Substitutions in an antibody against a Sulfitobacter helix-turn-helix protein

The target was a helix-turn-helix protein from Sulfitobacter mediterraneus, possibly a single domain of it: MSHPVDIHVGRKLKQIRTLRRLSQTDVAKKLNLSFQQIQKYEIGSNRVAASRLFELAQILDVPPSYFFEGLHDNNNAAPAQDAGMEIVTALAAIKDEAVKTRIKTFIEDVSGVTVARRG

The starting antibody Fv (chains numbered sequentially, with H: marking heavy-chain residues, L: light-chain residues and no prefix the target's) was: VH: QVQLVQSGGGVVQPRRSLRLSCAASGFTLSSYRMHWVRQAPGKGLEWVAVINRVFGSKYYADSVKGRFTVSRDNSKNTLYLQMNSLRAEDTSVYYCARDDDLISSSGRLLRVLLTWGQGTLVTVSS VL: QPVLTQPPSASGSPGQRVTISCSGSSSNIGSYEVNWYQQLPGTAPKLLIYSNNNRPSGVPDRFSGSKSGTSASLAISGLQSEDEAVYYCAAEDKSIFYGFVFGGGTKLTVL

A model of the two together, with the target as the first chain:
């Protein structure tokens, strides 16, 4: 039976793998696994051992905590997770630091949360 | 005022070593993937190495694997390139560059080399 | 290491339009977006175009880019003397983890 945390971790894995344009086969090769094992991780039918999760974090260039982000945010609606990554990425693209700071401040003021934890 | 200021270049004999430095200001070095890109005199750009942000995973061009090592010192906010067993073909201007994530018009996460250092000449001469 | 193919030179007179081609493969341009860098004499490269056709702030709209299949193109309209530079295309490549591949560069001369 798939645990809700394992399903969430699998979703986060698929999200970052896809954003980096890596196939399941590409990730599997880095770990000396089959692509089917990556697929099972992503749908939550196989649990990801902590050591494997650490290796995935290295390959995908994310902190291990990435895989657990949003577990307690189910009441805030899912859009915040995807929008947060997109906003952080867009802020990183802004060259003018004064403009970037003003935008971050505006977002924090209207949302009530701190925005730019993830660069 | 995001800046990369490079140092450590010079003339060196083949098979010797040299260490390049790239000091960052206006940002935390470990929050970004950092690259080395080189340019031989009168030639084009060649990617050399990257150090990733979170775990500092390192990847190299085949032409430098086993001879060059990228590293960083977070306390000094400085990126390094250790170049061992230097060859005449390593003669180049070496640039450090910051890898920035951008969002494309289609909403995809993109990687660009947005901020570059001024370049450091390394001449390997027998 | 894979490389992208660019013509070594291009030229035009002030006010004209020039295009610079960039040819790659399915492992780079076919899979990833293309960026363009401008290198003025004696300076470091500067980002000119990202994501095939987007201009960062401060780049005039006479610079434009496009991509089709495994090829990309940079167009410069209304050519000016300060456009004399070397132009590089760049992309990620499936064989170079977290790295980039560059074109050989096109030296643009303004006549």

All structures and effects on binding were computed predictions, not measurements.

1. In this binder, H:F55Y + H:R108E + H:L109F was predicted to reduce binding. In the starting design, the first incumbent, H:F55 of CDR-H2 lay against F54, A57, Q58 and P64. In CDR-H3, H:R108 touched the like-charged R21, while H:L109 packed on L19 and hydrogen-bonded to R21 through its backbone. Glutamate should have complemented R21, but the enlarged neighbors may have fitted poorly. The variant could not be placed reliably, so the cause stayed open.

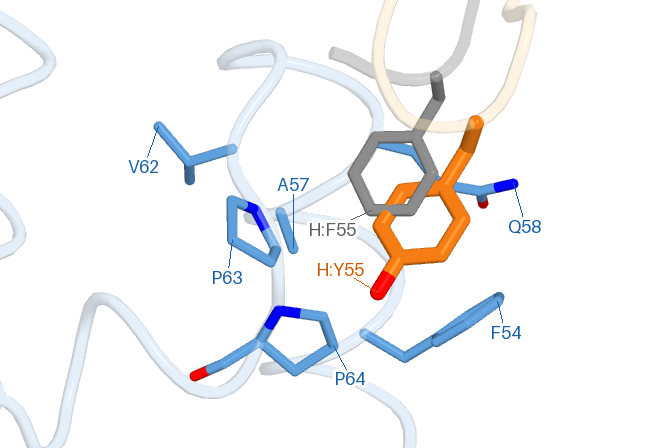
H:F55Y is shown near F54, A57, Q58 and P64, with the old side chain gray, the new one orange and target residues blue. Throughout, dashed lines are the polar contacts of just the one model drawn; the text counts only contacts that most of the models share.

2. For the H:I103P + H:L110I + L:Y98R variant, the interface was predicted to bind far worse. L:Y98 in CDR-L3 had rested on R20 and D61 and hydrogen-bonded to the backbone of I59. Arginine removed that ring and may have brought positive charge too near R20. H:I103 had no stable contact and H:L110 only grazed R21, although proline could have distorted their loop. No dependable pose emerged to test either idea.

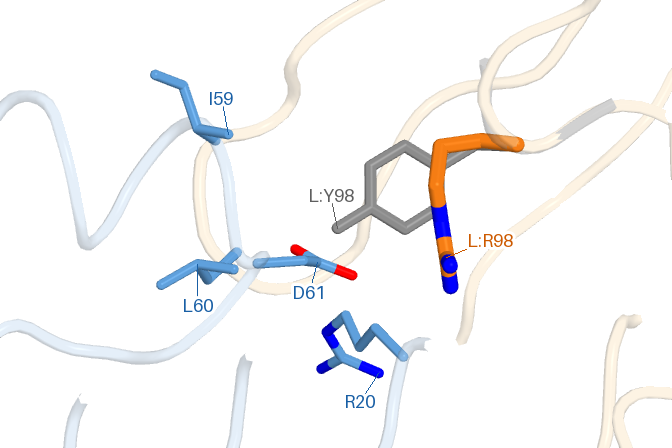
L:Y98R is overlaid on the incumbent's pose beside R20, I59, L60 and D61.

3. Relative to the incumbent, H:N52D + H:D100P + H:D101Y probably bound far worse, according to the model. H:N52 had packed against D61, so aspartate there plausibly set two negative charges together. Neither CDR-H3 aspartate had touched the target consistently, but replacing both changed the loop's charge and perhaps its shape. The variant's position was unresolved.

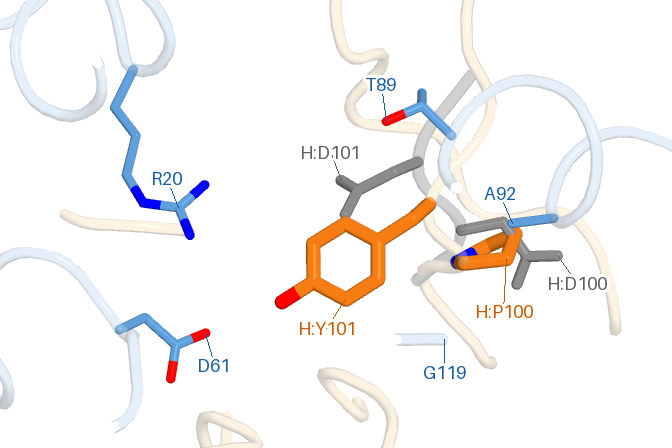
H:D101Y and H:D100P are overlaid on the incumbent's pose, with R20, D61, T89 and A92 nearby.

4. With H:L102I + H:I103A + L:S57I, modelled binding held about steady. The pose moved, but none of these positions, in CDR-H3 and CDR-L2, made a lasting target contact before or after. That probably explained their tolerance. The starting design remained the incumbent.

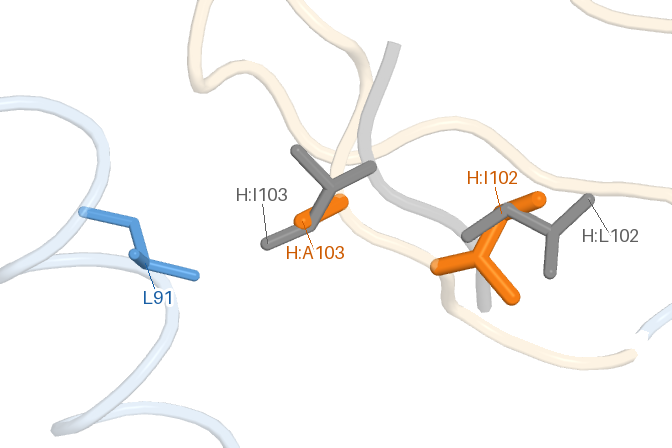
H:I103A and H:L102I appear near L91, with the old binder laid onto the new pose.

5. Set against H:D100N + H:I103A + L:E33L, the incumbent was predicted to be the better binder. L:E33 in CDR-L1 had formed a salt bridge with R21, which leucine could not supply. The other two positions had no regular contacts, and H:I103A had been tolerated in variant 4. The lost charge pair was therefore the leading suspect, though no trustworthy pose was obtained and H:D100N could have contributed.

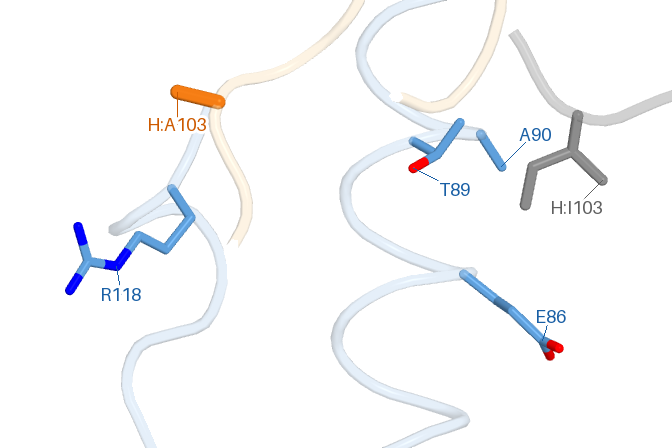
H:I103A is overlaid on the incumbent's pose near E86, T89, A90 and R118.

6. What H:L110I + L:F97L + L:Y98G produced was much weaker predicted binding. L:F97 had covered L22, K30 and I59, and leucine offered a smaller hydrophobic surface. Glycine removed the entire L:Y98 side chain from its place by R20, I59 and D61. The complex could not be modelled with confidence. The result echoed variant 2 and suggested that the tyrosine mattered, but both variants also carried H:L110I, at the edge of R21.

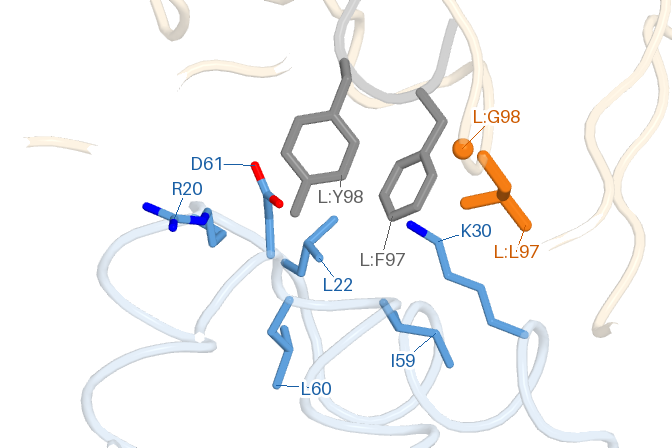
L:F97L and L:Y98G are shown with R20, L22, K30, I59, L60 and D61.

7. In this binder, H:R53G + H:F55N + H:I103V sharply reduced predicted binding. H:R53 had sat near R20 but paired with D61 through a salt bridge, packing and a backbone hydrogen bond. Glycine gave up the charge, while asparagine put a small polar group on the largely nonpolar patch around F54. Either loss might have loosened CDR-H2, whereas H:I103 had no steady contact to lose. No clear pose was found.

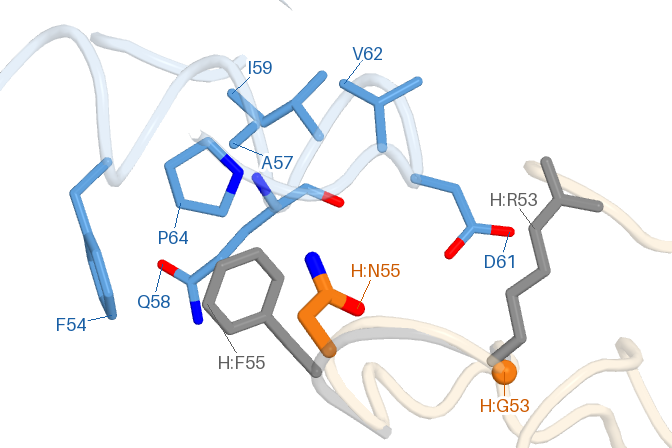
H:F55N and H:R53G are overlaid on the incumbent's pose beside F54, A57, Q58, D61 and P64.

8. For H:F55E + H:S57Q + H:L110Q, the modelled interface bound much worse. H:S57 had only brushed Q58, as H:L110 had brushed R21. The likeliest problem was glutamate at H:55, since burying a charge against F54, A57 and P64 costs hydration, and the acidic D61 lay close by. With the variant's placement uncertain, this remained an inference.

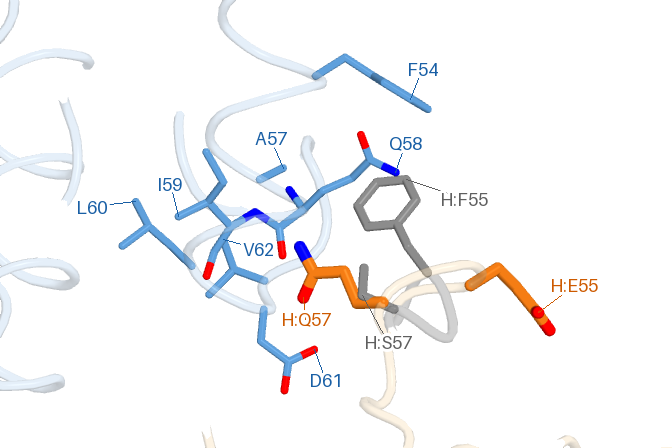
H:F55E and H:S57Q are overlaid on the incumbent's pose near F54, A57, Q58 and D61.

9. Compared with the incumbent, H:R111Q + L:Y32G + L:I96T was expected to bind far worse. Only L:Y32, in CDR-L1, had made a steady contact, lying against R21. An aromatic ring suits arginine's flat, positive end, and glycine left nothing in its place. That offered a plausible cause, although the model settled on no pose and the other substitutions might have altered their loops.

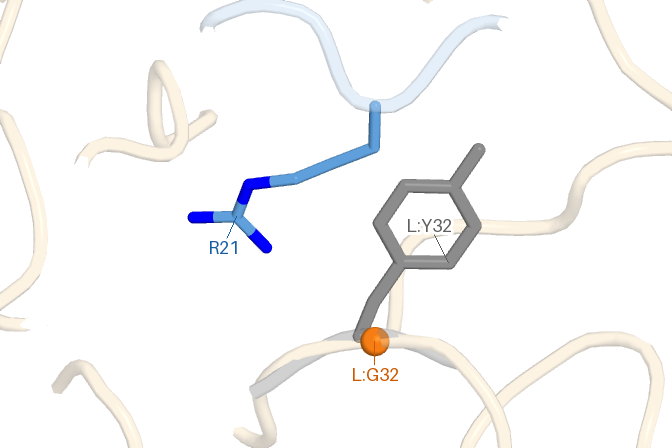
L:Y32G is overlaid on the incumbent's pose next to R21.

10. With H:R108Y + L:S57A + L:F97L, binding rose, per the model. Where H:R108 had faced a like charge on R21, tyrosine packed on T18, L19 and R21. The pose shifted, and H:L109 gained a backbone-to-backbone hydrogen bond with L19 and contact with R20. L:A57 stayed clear of the target, and L:L97 kept only faint contact with L22 and K30. Trading repulsion for packing seemed the best explanation, though it was not isolated. All three substitutions passed into the new incumbent.

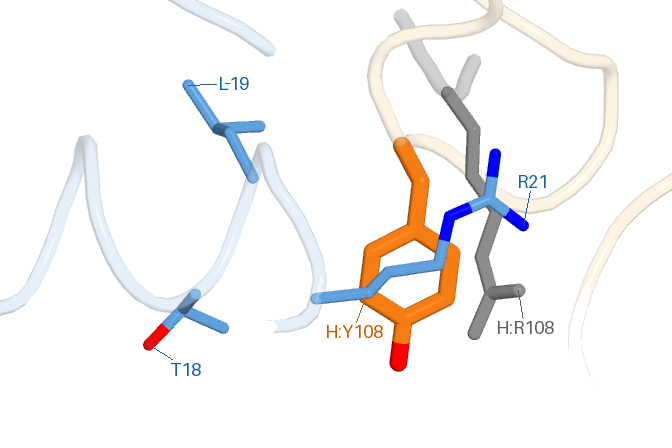
H:R108Y is shown with T18, L19 and R21, the old binder laid onto the new pose.

11. Against H:R53Y + H:F55I + H:Y108F, the incumbent remained the better predicted binder. In a shifted pose, H:Y53 packed on D61 and made a backbone hydrogen bond to it, but the salt bridge was gone. H:I55 retained F54, A57 and Q58 while losing P64, and H:F108 touched the same residues as tyrosine had. The missing charge pair was a reasonable suspect, without being separable from the other changes.

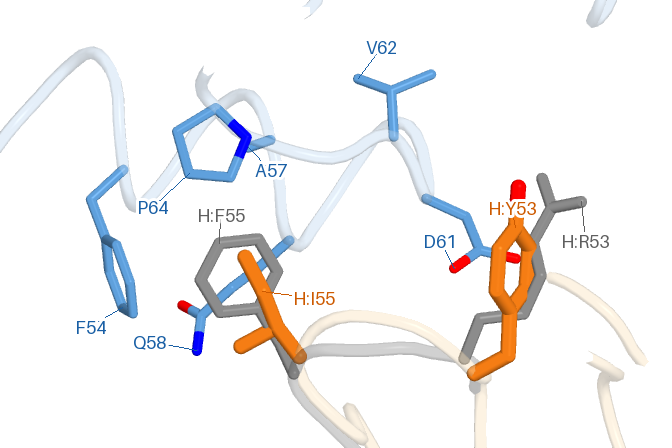
H:F55I and H:R53Y are shown near F54, A57, Q58, D61 and P64, the old binder laid onto the new pose.

12. The result of H:R33Q + H:F55W + H:L109Y was weaker computed binding. H:W55 kept the old packing, reached D61 and added hydrogen bonds, including to the backbones of A57 and V62. However, glutamine in CDR-H1 gave up the H:R33 salt bridge to D61, and H:Y109 lost the hydrogen bond to R21. As the pose moved, H:R53 also lost its salt bridge, H:Y108 left L19, and L:Y98 lost a hydrogen bond to the L60 backbone. The local gains apparently could not repay these wider losses.

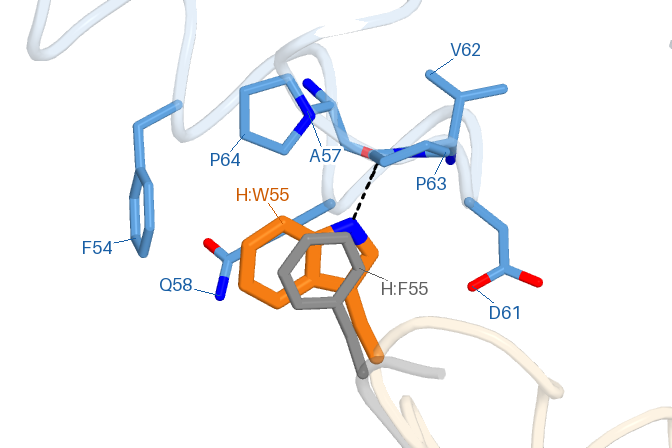
H:F55W is shown with F54, A57, Q58, D61, V62 and P64, the old binder laid onto the new pose.

13. In this binder, H:F55I + H:I103Y + H:L109I boosted predicted binding. H:I55 covered F54, A57, Q58 and, this time, P64. H:I109 kept its packing on L19 and its hydrogen bonds to L19 and R21, but no longer touched R20, while H:Y103 just reached L19 and M85. The pose adjusted, and H:S57 gained a hydrogen bond to the Q58 backbone. Compact, branched side chains may have let the loops seat better, although H:F55I had also appeared in the poorer variant 11 and could not take the credit alone. This variant became the incumbent.

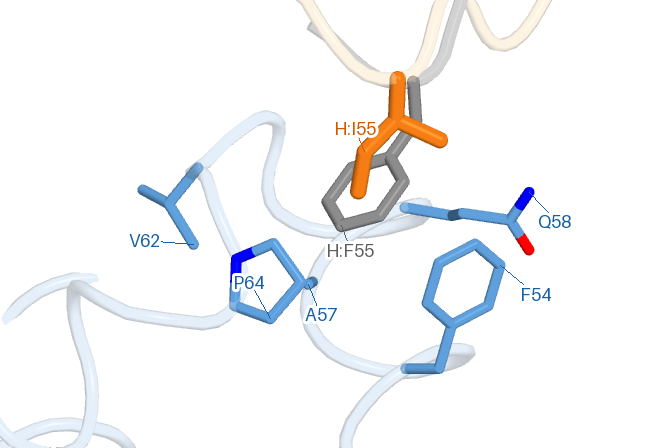
H:F55I is shown with F54, A57, Q58, V62 and P64, the old binder laid onto the new pose.

14. For H:N52G + H:Y108L + H:I109L, the interface was predicted to bind far worse. The pose changed, and H:G52 scarcely reached D61, on which asparagine had packed. H:L108 still touched L19 and R21, and H:L109, a return to the original residue, regained R20. These modest differences did not account for so large a drop. Glycine may have loosened CDR-H2, or leucine may have suited R21 less well than a ring.

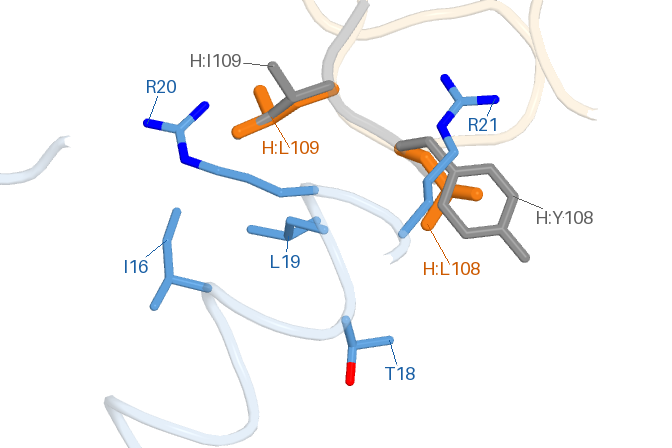
H:I109L and H:Y108L are shown beside T18, L19, R20 and R21.

15. Relative to the incumbent, H:Y108D + H:L110W + L:S31N probably bound much worse, in the model's estimate. H:Y108 had packed on L19 and R21, while H:L110 and L:S31 had only skirted R21. Aspartate could in principle pair with arginine, but it offered L19 little nonpolar surface, and tryptophan may have crowded the site. No reliable pose was available to distinguish these effects.

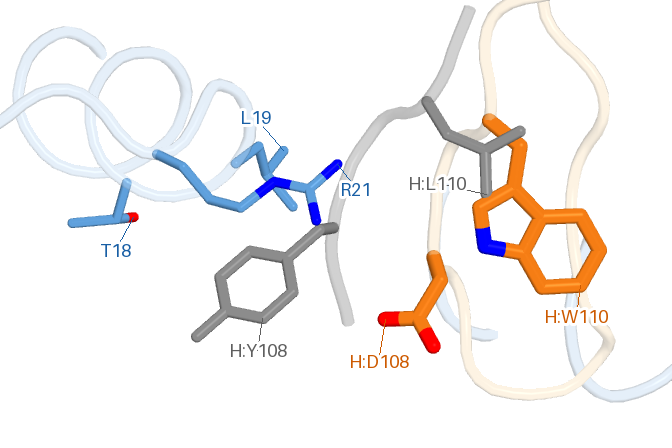
H:Y108D and H:L110W are overlaid on the incumbent's pose near T18, L19 and R21.

16. With H:S57Y + H:Y103M + L:Y32W, modelled binding dropped. H:Y57 still packed on Q58 but lacked serine's hydrogen bond to its backbone. H:M103 lost the light touch on L19 and M85, while L:W32 stayed against R21. The pose shifted and H:Y108 reached T18, but this apparently did not offset the losses. The incumbent was retained.

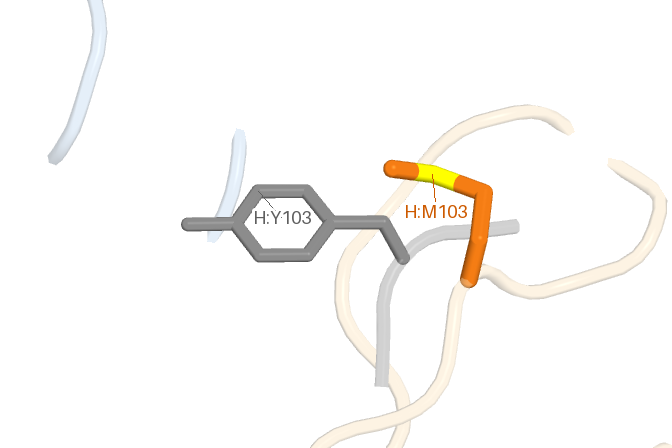
H:Y103M is shown with the old binder laid onto the new pose and no target residue close enough to draw.

The best design overall was variant 13, carrying H:F55I + H:I103Y + H:R108Y + H:L109I + L:S57A + L:F97L. It was predicted to bind far better than the starting design, with moderate confidence in its interface. Its sequence was: VH: QVQLVQSGGGVVQPRRSLRLSCAASGFTLSSYRMHWVRQAPGKGLEWVAVINRVIGSKYYADSVKGRFTVSRDNSKNTLYLQMNSLRAEDTSVYYCARDDDLYSSSGYILRVLLTWGQGTLVTVSS VL: QPVLTQPPSASGSPGQRVTISCSGSSSNIGSYEVNWYQQLPGTAPKLLIYSNNNRPAGVPDRFSGSKSGTSASLAISGLQSEDEAVYYCAAEDKSILYGFVFGGGTKLTVL

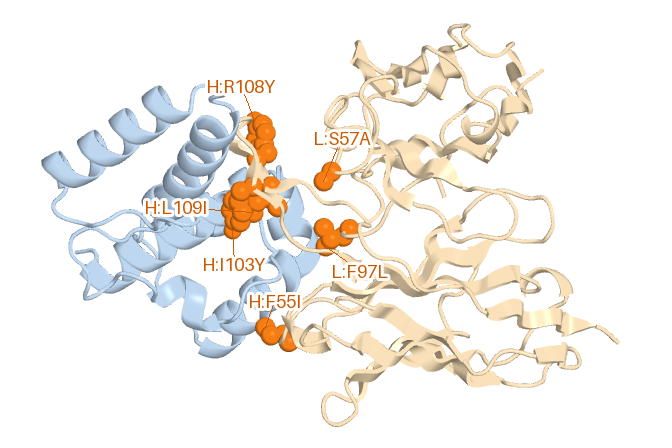
The whole final complex is shown with the target pale blue, the binder pale orange and the side chains that differ from the start as orange spheres.

The predictions favored a binder that held two neighboring regions of this target, although every substitution was judged in combination. Around D61, they favored positive charge from H:R33 and H:R53, packing from H:N52, and a tyrosine at L:98 that hydrogen-bonded to the I59 and L60 backbones. The adjacent patch of F54, A57, Q58 and P64 suited isoleucine or phenylalanine at H:55, with a small hydrogen-bonding serine at H:57.

Around L19, R20 and R21, they favored uncharged aromatic rings at H:108 and L:32, and an aliphatic residue at H:109 whose backbone bonded to the target. Acidic partners completed the site, with L:E33 paired to R21 and, in the final model, H:D101 paired to R20.

The changes to avoid, on these predictions, were removing the salt bridges, cutting contact residues down to glycine, placing polar or charged groups at H:55, and putting acids at H:52 or H:108. Larger rings at H:55, H:57 or H:109 appeared only in variants with weaker predicted binding, even when they added contacts.